The target is adenylyl-sulfate kinase from Desulfovibrionales.

Target sequence: MSKNPSLSAGRAVWFTGLPGSGKSSISKKVYKRLKEKGAGAVYLQMDERRKVYFPNPAYTPEERKQAYTLFAREGAELAGQGKFVIMDGTAPLKKMRDEARMLINNFAEIHIACSLETAMEREGNRPEGLVMADLYAKALERQKTGKEFPGLGQVIGVDLPFEQDPDAELTIENDDLSLDQAVNKAMNFIASSN

Starting binder sequence: MEFSKNFDRFSPEEQAEMMADIEANEAIREIFRQAFIMSGGDPDDFAMAAMAGPYVISGDFTEEEEEEFGPFVRQLKANPDFFAFLKKLQSQ

In silico complex, binder last:
Amino acid sequence: MSKNPSLSAGRAVWFTGLPGSGKSSISKKVYKRLKEKGAGAVYLQMDERRKVYFPNPAYTPEERKQAYTLFAREGAELAGQGKFVIMDGTAPLKKMRDEARMLINNFAEIHIACSLETAMEREGNRPEGLVMADLYAKALERQKTGKEFPGLGQVIGVDLPFEQDPDAELTIENDDLSLDQAVNKAMNFIASSN
Amino acid sequence: MEFSKNFDRFSPEEQAEMMADIEANEAIREIFRQAFIMSGGDPDDFAMAAMAGPYVISGDFTEEEEEEFGPFVRQLKANPDFFAFLKKLQSQ
């Protein structure tokens, strides 16, 4: 049950989507624009918070589950302090986002949707994305042909689908948008929803 | 533990599963709280992002941010309960 102390007027917006969807570029720019407007914004990126939670990570499924629960709680604590929390994380299971929704009164998911083809192309065109692009390609070949790739686990978006939430507050179809177009869509939603 | 007004949107089964996940997570949250206190934090101000303030902003971090962030991480690594918890996760 939510407690509403005199200091709690914050909110959180969680940008979700596959690696390569553009979610981090979009969420970072949204965060920067909110800071420029004086909104009391903070930025939580799952990949960076995971380094705090697990400095020597094992990358097991249980560790990932624990990391997302910590992420949701951290977002909730900041929102409870009155902050405008921008959360950035793939969060492929609806339950991961539901845990944040259960803890945060003013919560919204902005899902950055794109085709797997687009995500793979974007990751392949970035030095930082080459590992992920290779994992996508191998996982797709395994799925289509049965070929084994030793050491390849489940790949989100191929083996483990992104569970869409029909109650997500906004979905941005990002196959063909410019960064500024996508950021403007998110900012318009944020302005109109509180 | 405080739940939002959105809690009632979930079925009793969903509520129970999420509550169990959050309660199982409480032990590691307490380890973070103790690390925050031991690094000089005021327990009344505990929030995990506050412990890593500069890190929250960047999404990436520099050597300077690692140095500022280091006292909290060092307290985590010094806690034997933290390593016991990590070892349990690695066996799964």
């Amino acid at each position: 049950m939510s407690k509403n102390p005199s200091l709690s007027a914050g909110r959180a917006v969680w940008f979700t989507g596959l690696p390569g969807s553009g979610k981090s570029s979009i969420s970072k720019k949204v965060y920067k624009r909110l800071k420029e407007k004086g909104a009391g914004a903070v930025y939580l990126q799952m990949d960076e918070r995971r380094k705090v939670y697990f400095p020597n990570p094992a990358y097991t499924p249980e560790e990932r589950k624990q990391a997302y629960t910590l992420f949701a709680r951290e977002g909730a604590e900041l929102a409870g302090q009155g902050k405008f929390v921008i959360m950035d994380g793939t969060a492929p299971l609806k339950k991961m986002r539901d845990e944040a929704r259960m803890l945060i009164n003013n919560f919204a998911e902005i899902h950055i949707a794109c085709s797997l083809e687009t995500a793979m192309e974007r990751e392949g065109n970035r030095p930082e994305g080459l590992v992920m692009a290779d994992l996508y390609a191998k996982a797709l070949e395994r799925q289509k042909t049965g070929k084994e790739f030793p050491g390849l686990g489940q790949v989100i978006g191929v083996d483990l689908p992104f569970e869409q939430d029909p109650d997500a507050e906004l979905t941005i179809e990002n196959d063909d948008l410019s960064l500024d177009q996508a950021v403007n869509k998110a900012m318009n939603f944020i302005a109109s929803s509180n | 533990m405080e739940f939002s007004k959105n809690f009632d949107r979930f079925s009793p089964e969903e509520q129970a599963e999420m509550m169990a996940d959050i309660e199982a997570n409480e032990a590691i949250r307490e380890i973070f709280r103790q690390a925050f206190i031991m690094s000089g934090g005021d327990p009344d101000d505990f929030a995990m992002a506050a412990m890593a303030g500069p890190y929250v902003i960047s999404g990436d971090f520099t050597e300077e941010e690692e140095e500022e962030f280091g006292p909290f991480v060092r307290q985590l690594k010094a806690n034997p309960d933290f390593f016991a918890f990590l070892k349990k996760l690695q066996s799964q």

All structures and effects on binding described here are computed predictions, and none has been tested by experiment.

The first candidate makes two loop substitutions, M1Q/G59F, in the starting binder, which serves as the parent until a variant outranks it. Binder M1 grazes target R73 and L103, and G59 grazes target E48. The candidate ranks far lower and is dropped. It has no reliably predicted pose, so contacts cannot explain the result. Phenylalanine may not fit a loop shaped around glycine, but neither substitution is tested alone.

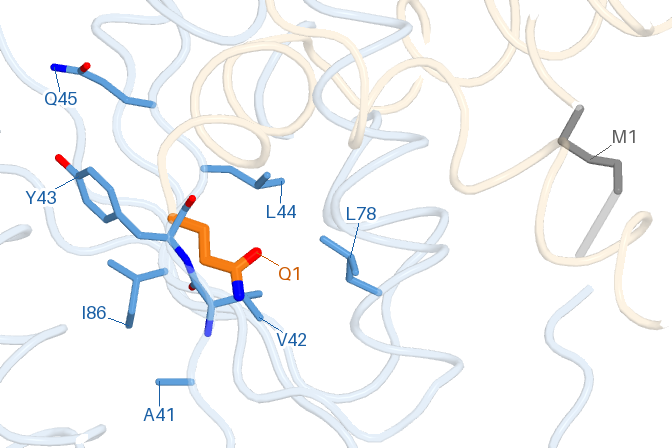
M1Q laid onto the parent's pose near target A41 to Q45 and L78, with the old side chain gray, the new one orange and target residues blue. Dashes in these pictures mark polar contacts in a single prediction; the text goes by what most predictions agree on, which may be fewer bonds.

F3Y adds a hydroxyl to a binder loop residue that rests against target M102 and L103. The rank is essentially unchanged, and the parent keeps F3. Tyrosine reaches the same hydrophobic residues, while the pose shifts and some contacts elsewhere are traded for others. The aromatic ring probably does the work in both cases.

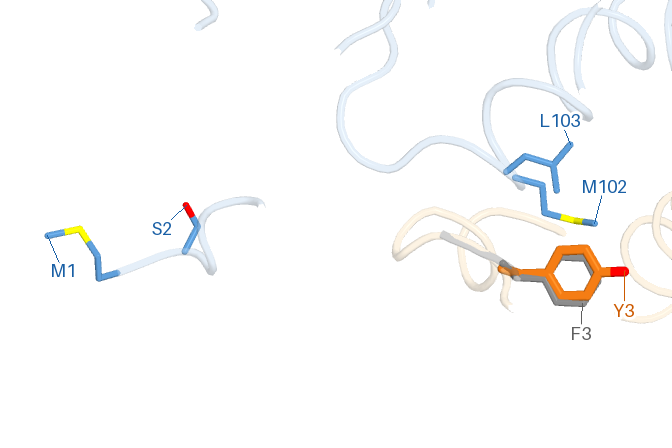
F3Y beside target M102 and L103, with target M1 and S2 also drawn.

R29K alters a residue in binder helix 1 that forms a salt bridge with target E77 and lies against target R73, despite their shared positive charge. The substitution is predicted to impair binding, so R29 stays. The variant cannot be placed with confidence. Because lysine preserves the charge, the loss may reflect a need for arginine's flat guanidinium group, which can both pair with a carboxylate and stack on another arginine.

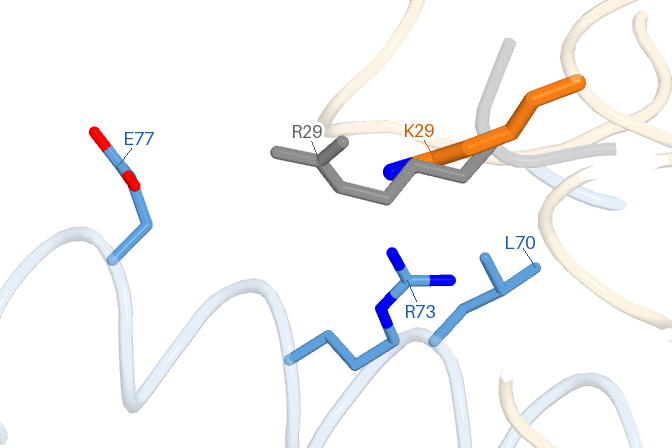
R29K with target L70, R73 and E77.

In the same helix, N25L replaces an asparagine that hydrogen-bonds to the side chain and backbone of target Q66 and touches target T69 and L70. The modelled interaction gets weaker, and the parent stands. No dependable pose emerges. Leucine gives up the hydrogen bonds, and its branched side chain may be too bulky for this site.

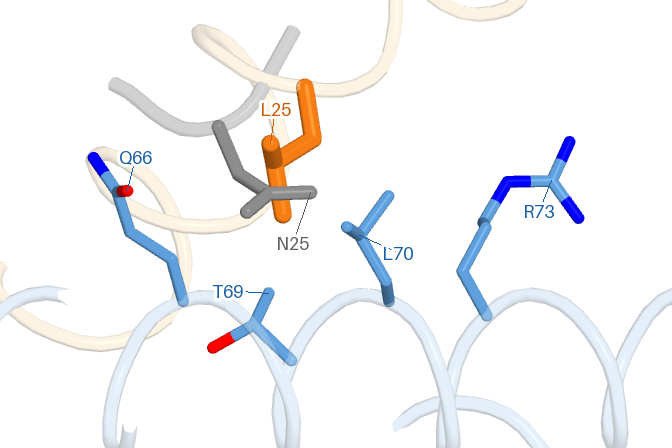
N25L with target Q66, T69, L70 and R73.

A47M lengthens a side chain in binder helix 2 that only brushes target E77 and Q81. This candidate ranks lower and is set aside. Its placement is uncertain, so crowding against these polar residues is only a possible explanation.

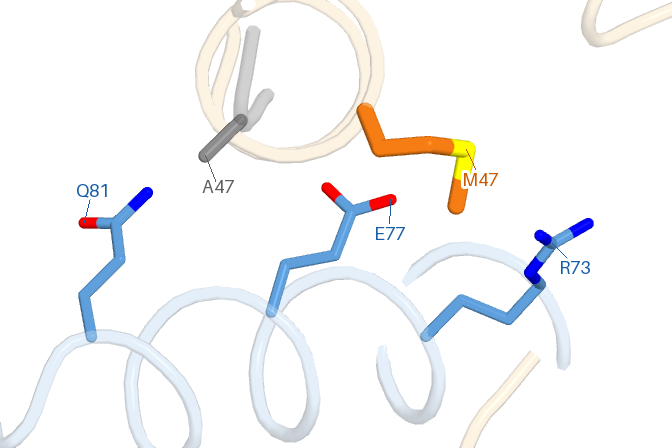
A47M laid onto the parent's pose, with target R73, E77 and Q81.

E2R reverses a charge in the binder's N-terminal loop, where E2 has marginal contact with target L103. Predicted binding is impaired, and E2 is retained. The model settles on no convincing pose, and the faint original contact does not account for the loss.

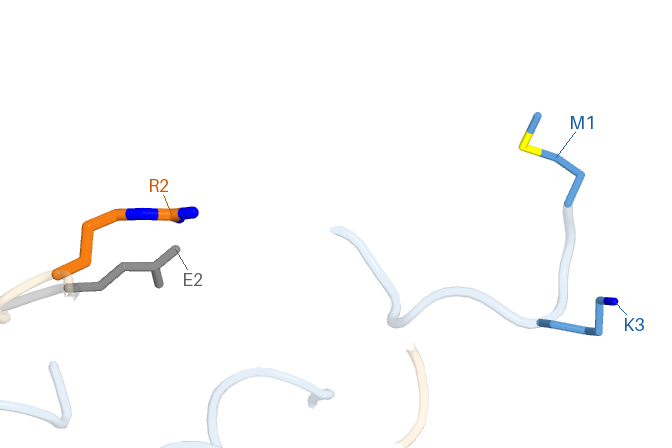
E2R near target M1 and K3.

E2P puts proline at the same position, on the fringe of target L103. It ranks far below the parent and is discarded, again without a trustworthy pose. Both replacements remove a negative charge that may suit the nearby target K3. Proline also restricts the backbone, which could further disturb the loop carrying binder F3.

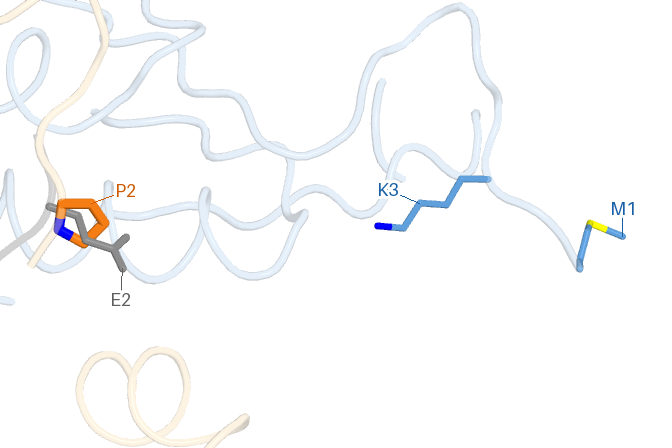
E2P near target M1 and K3.

E26D shortens an acidic side chain in binder helix 1 that forms a salt bridge with target R73. The modelled interaction gets stronger, and this candidate becomes the parent. D26 keeps the salt bridge, while new hydrogen bonds join the backbone of binder A49 to target E77, and binder Q90 to the backbone of target N56. Holding the same charge on a shorter side chain may let the binder seat more favorably.

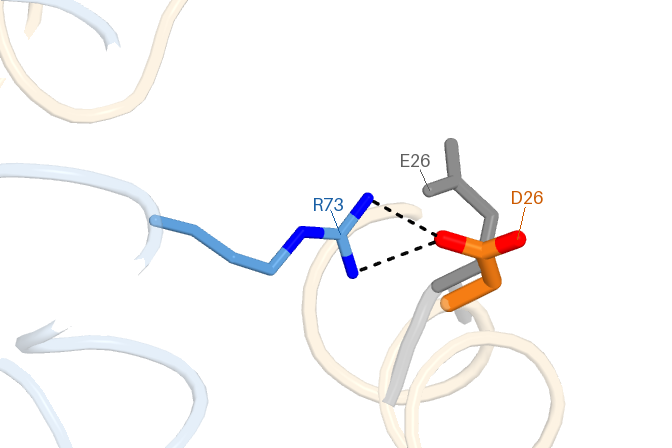
E26D with target R73.

M48S/Q90E changes binder helices 2 and 4. In the parent, M48 lies against target Y53, L70, E74 and E77, and its backbone hydrogen-bonds to E77. Binder Q90 touches target A58 and bonds to the backbone of target N56. The pair ranks lower and is not carried forward. Neither new residue holds a lasting contact, the pose shifts, and binder A49 loses its contacts with target E77 and L78. Removal of either the methionine's nonpolar bulk or the glutamine's hydrogen-bond donor could be responsible.

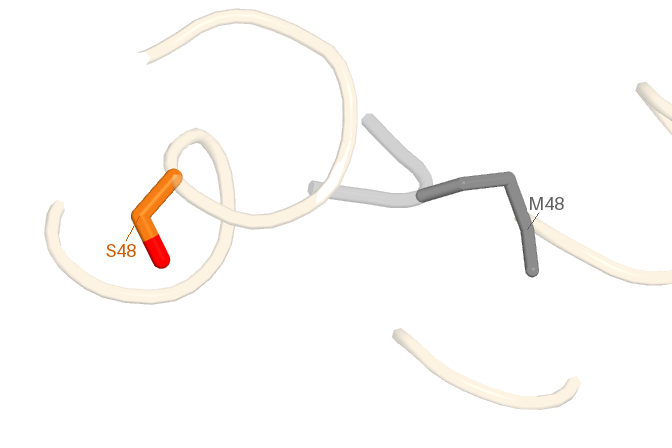
M48S with the parent laid onto the new pose and no target residue close enough to draw.

N25A/F61P combines substitutions in helix 1 and a loop. Binder N25 now hydrogen-bonds to target Q66 and R73 and touches T69 and L70, whereas binder F61 has no persistent target contact. The pair is predicted to improve binding, and both substitutions pass into the parent. A25 still meets T69 and L70, without the hydrogen bonds, and P61 remains off the interface. The pose shifts, bringing binder R9 against target R101 and binder M18 against target K95 and D98, while some contacts with target N105 disappear. Alongside N25L, this suggests that small size matters more than hydrogen bonding at position 25, although proline may contribute by shaping its loop.

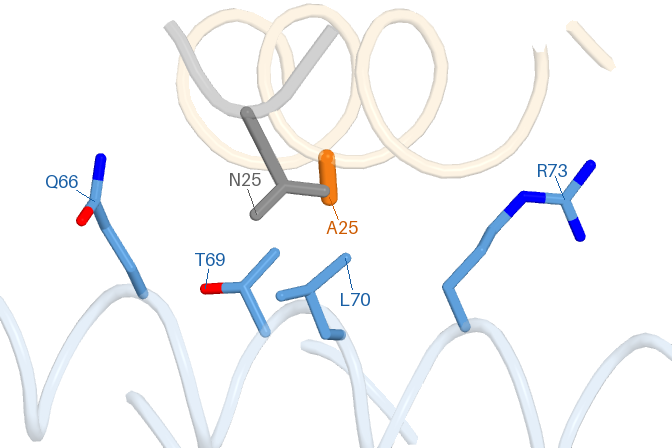
N25A with target Q66, T69, L70 and R73.

G53L adds a side chain in binder helix 2, where glycine scarcely reaches target V52. The candidate ranks higher and takes over as parent. L53 now rests against V52, and the gain plausibly comes from burying these nonpolar surfaces together. Binder D26 also comes close to the like-charged target E77, apparently at a tolerable cost.

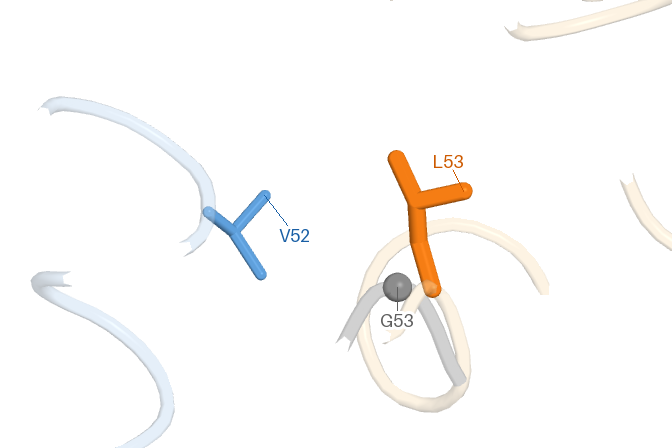
G53L with target V52.

M51G/E65N alters helix 2 and the following loop. Binder M51 touches target L78 and hydrogen-bonds through its backbone to target R49, while binder E65 makes no consistent contact. The modelled interaction strengthens, and both substitutions are kept. G51 preserves the backbone bond, and N65 skims target Y43, Q45 and E48. Binder Y55, I57 and E64 gain contacts with target E48, V52 and K28, respectively, although binder A50 loses its bond to R49 and binder L89 leaves target F54. Removing the methionine may let this segment settle closer, but its effect cannot be separated from that of E65N.

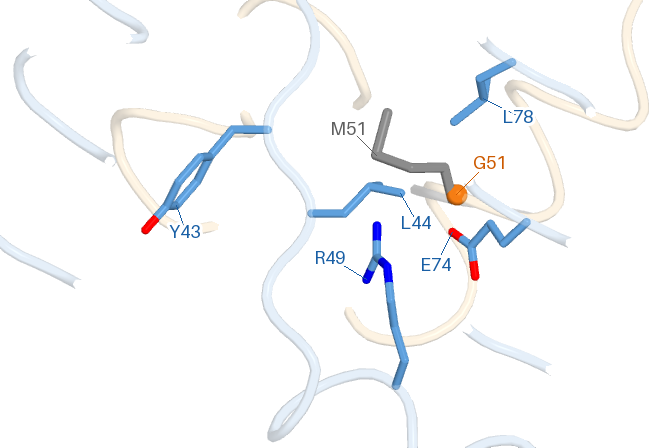
M51G with target Y43, L44, R49, E74 and L78.

E68N replaces an acidic binder loop residue that sits against target V42. It ranks far lower, so the parent keeps E68. N68 forms hydrogen bonds to target Y31 and K35, but binder E64, F69 and Q92 lose contacts with target Y43, L44 and N56, respectively. The new bonds seem unable to offset those losses, or the removal of a negative charge beside a lysine-rich target helix.

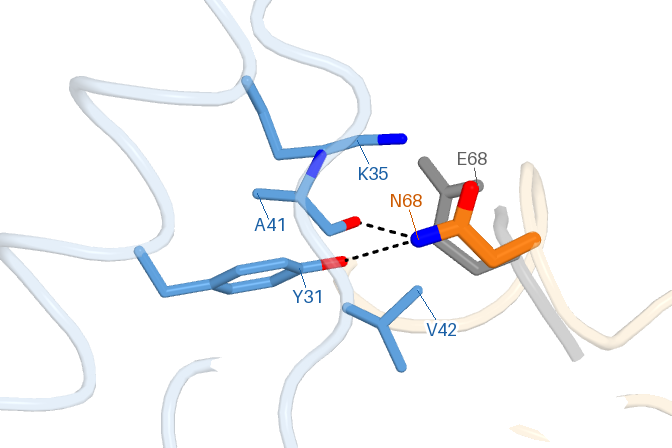
E68N with target Y31, K35, A41 and V42.

A50K/Q90N introduces a positive charge in helix 2 and shortens an amide side chain in helix 4. Binder A50 lightly touches target E74, and Q90 now contacts target P55 and hydrogen-bonds to the backbone of target V52. The modelled interaction gets much weaker, and the pair is dropped. K50 meets E74 and forms a salt bridge with target E77, while N90 keeps P55 but loses the hydrogen bond. Binder D21 also loses its salt bridge to target K65, and binder I28 and R29 lose contacts with target Y53. Lysine may compete with R29 for E77, or asparagine may be too short for its site.

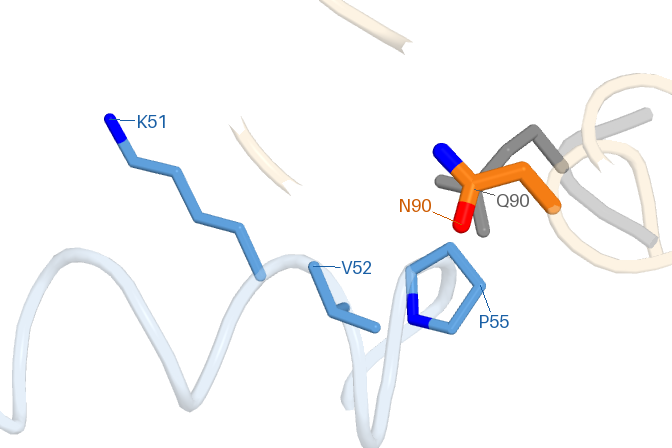
Q90N with target K51, V52 and P55.

Y55F removes the hydroxyl from a binder helix 2 tyrosine that both touches and hydrogen-bonds to target E48. Predicted binding is about the same, and the parent is retained. F55 still lies against E48 without the hydrogen bond, and some contacts elsewhere lapse, including the bond from binder Q90 to target V52. The hydroxyl therefore appears dispensable.

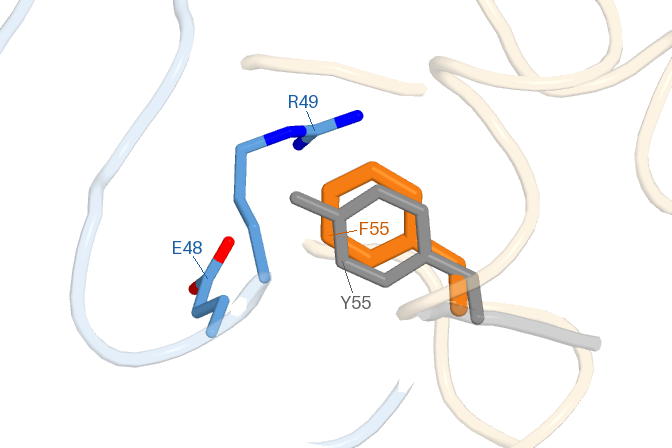
Y55F with target E48 and R49.

The highest-ranked design carries N25A/E26D/M51G/G53L/F61P/E65N. It ranks far above the starting binder, and its interface is predicted with confidence.

Final binder sequence: MEFSKNFDRFSPEEQAEMMADIEAADAIREIFRQAFIMSGGDPDDFAMAAGALPYVISGDPTEENEEEFGPFVRQLKANPDFFAFLKKLQSQ

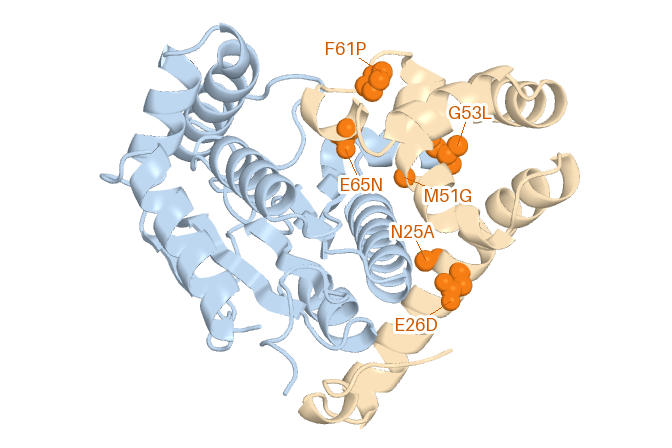
The final complex, with the target pale blue, the binder pale orange and the side chains that differ from the start shown as orange spheres.

The predictions favor a binder that covers the target's nonpolar patches and matches the charges around them. Aromatic binder residues F3, F7 and F10, together with M18 and I22, cover the region around target M102 and L103, while binder S4 and N6 hydrogen-bond to the adjoining target backbone. Along binder helix 1, acidic E17 and D21 pair with target K95, and D21 also reaches K65. The favored pattern continues with a small residue at 25 against target T69 and L70, aspartate at 26 for target R73, and arginine at 29 for target Y53 and E77.

In binder helix 2, the models favor leucine at 53 against target V52 and accept either tyrosine or phenylalanine at 55 against target E48. Glycine at 51 is supported only together with N65, as is proline at 61 with A25. Acidic binder residues E63, E64 and E67 pair with target K32 or K35, binder E68 and F69 cover target V42 and L44, and glutamine at 90 reaches the target backbone.

The predictions argue against arginine or proline at binder position 2, leucine at 25, lysine at 29, methionine at 47 and asparagine at 68. M1Q/G59F, M48S/Q90E and A50K/Q90N are disfavored as pairs. An added hydrogen bond or salt bridge does not ensure better predicted binding to this target, particularly when contacts elsewhere are lost with it.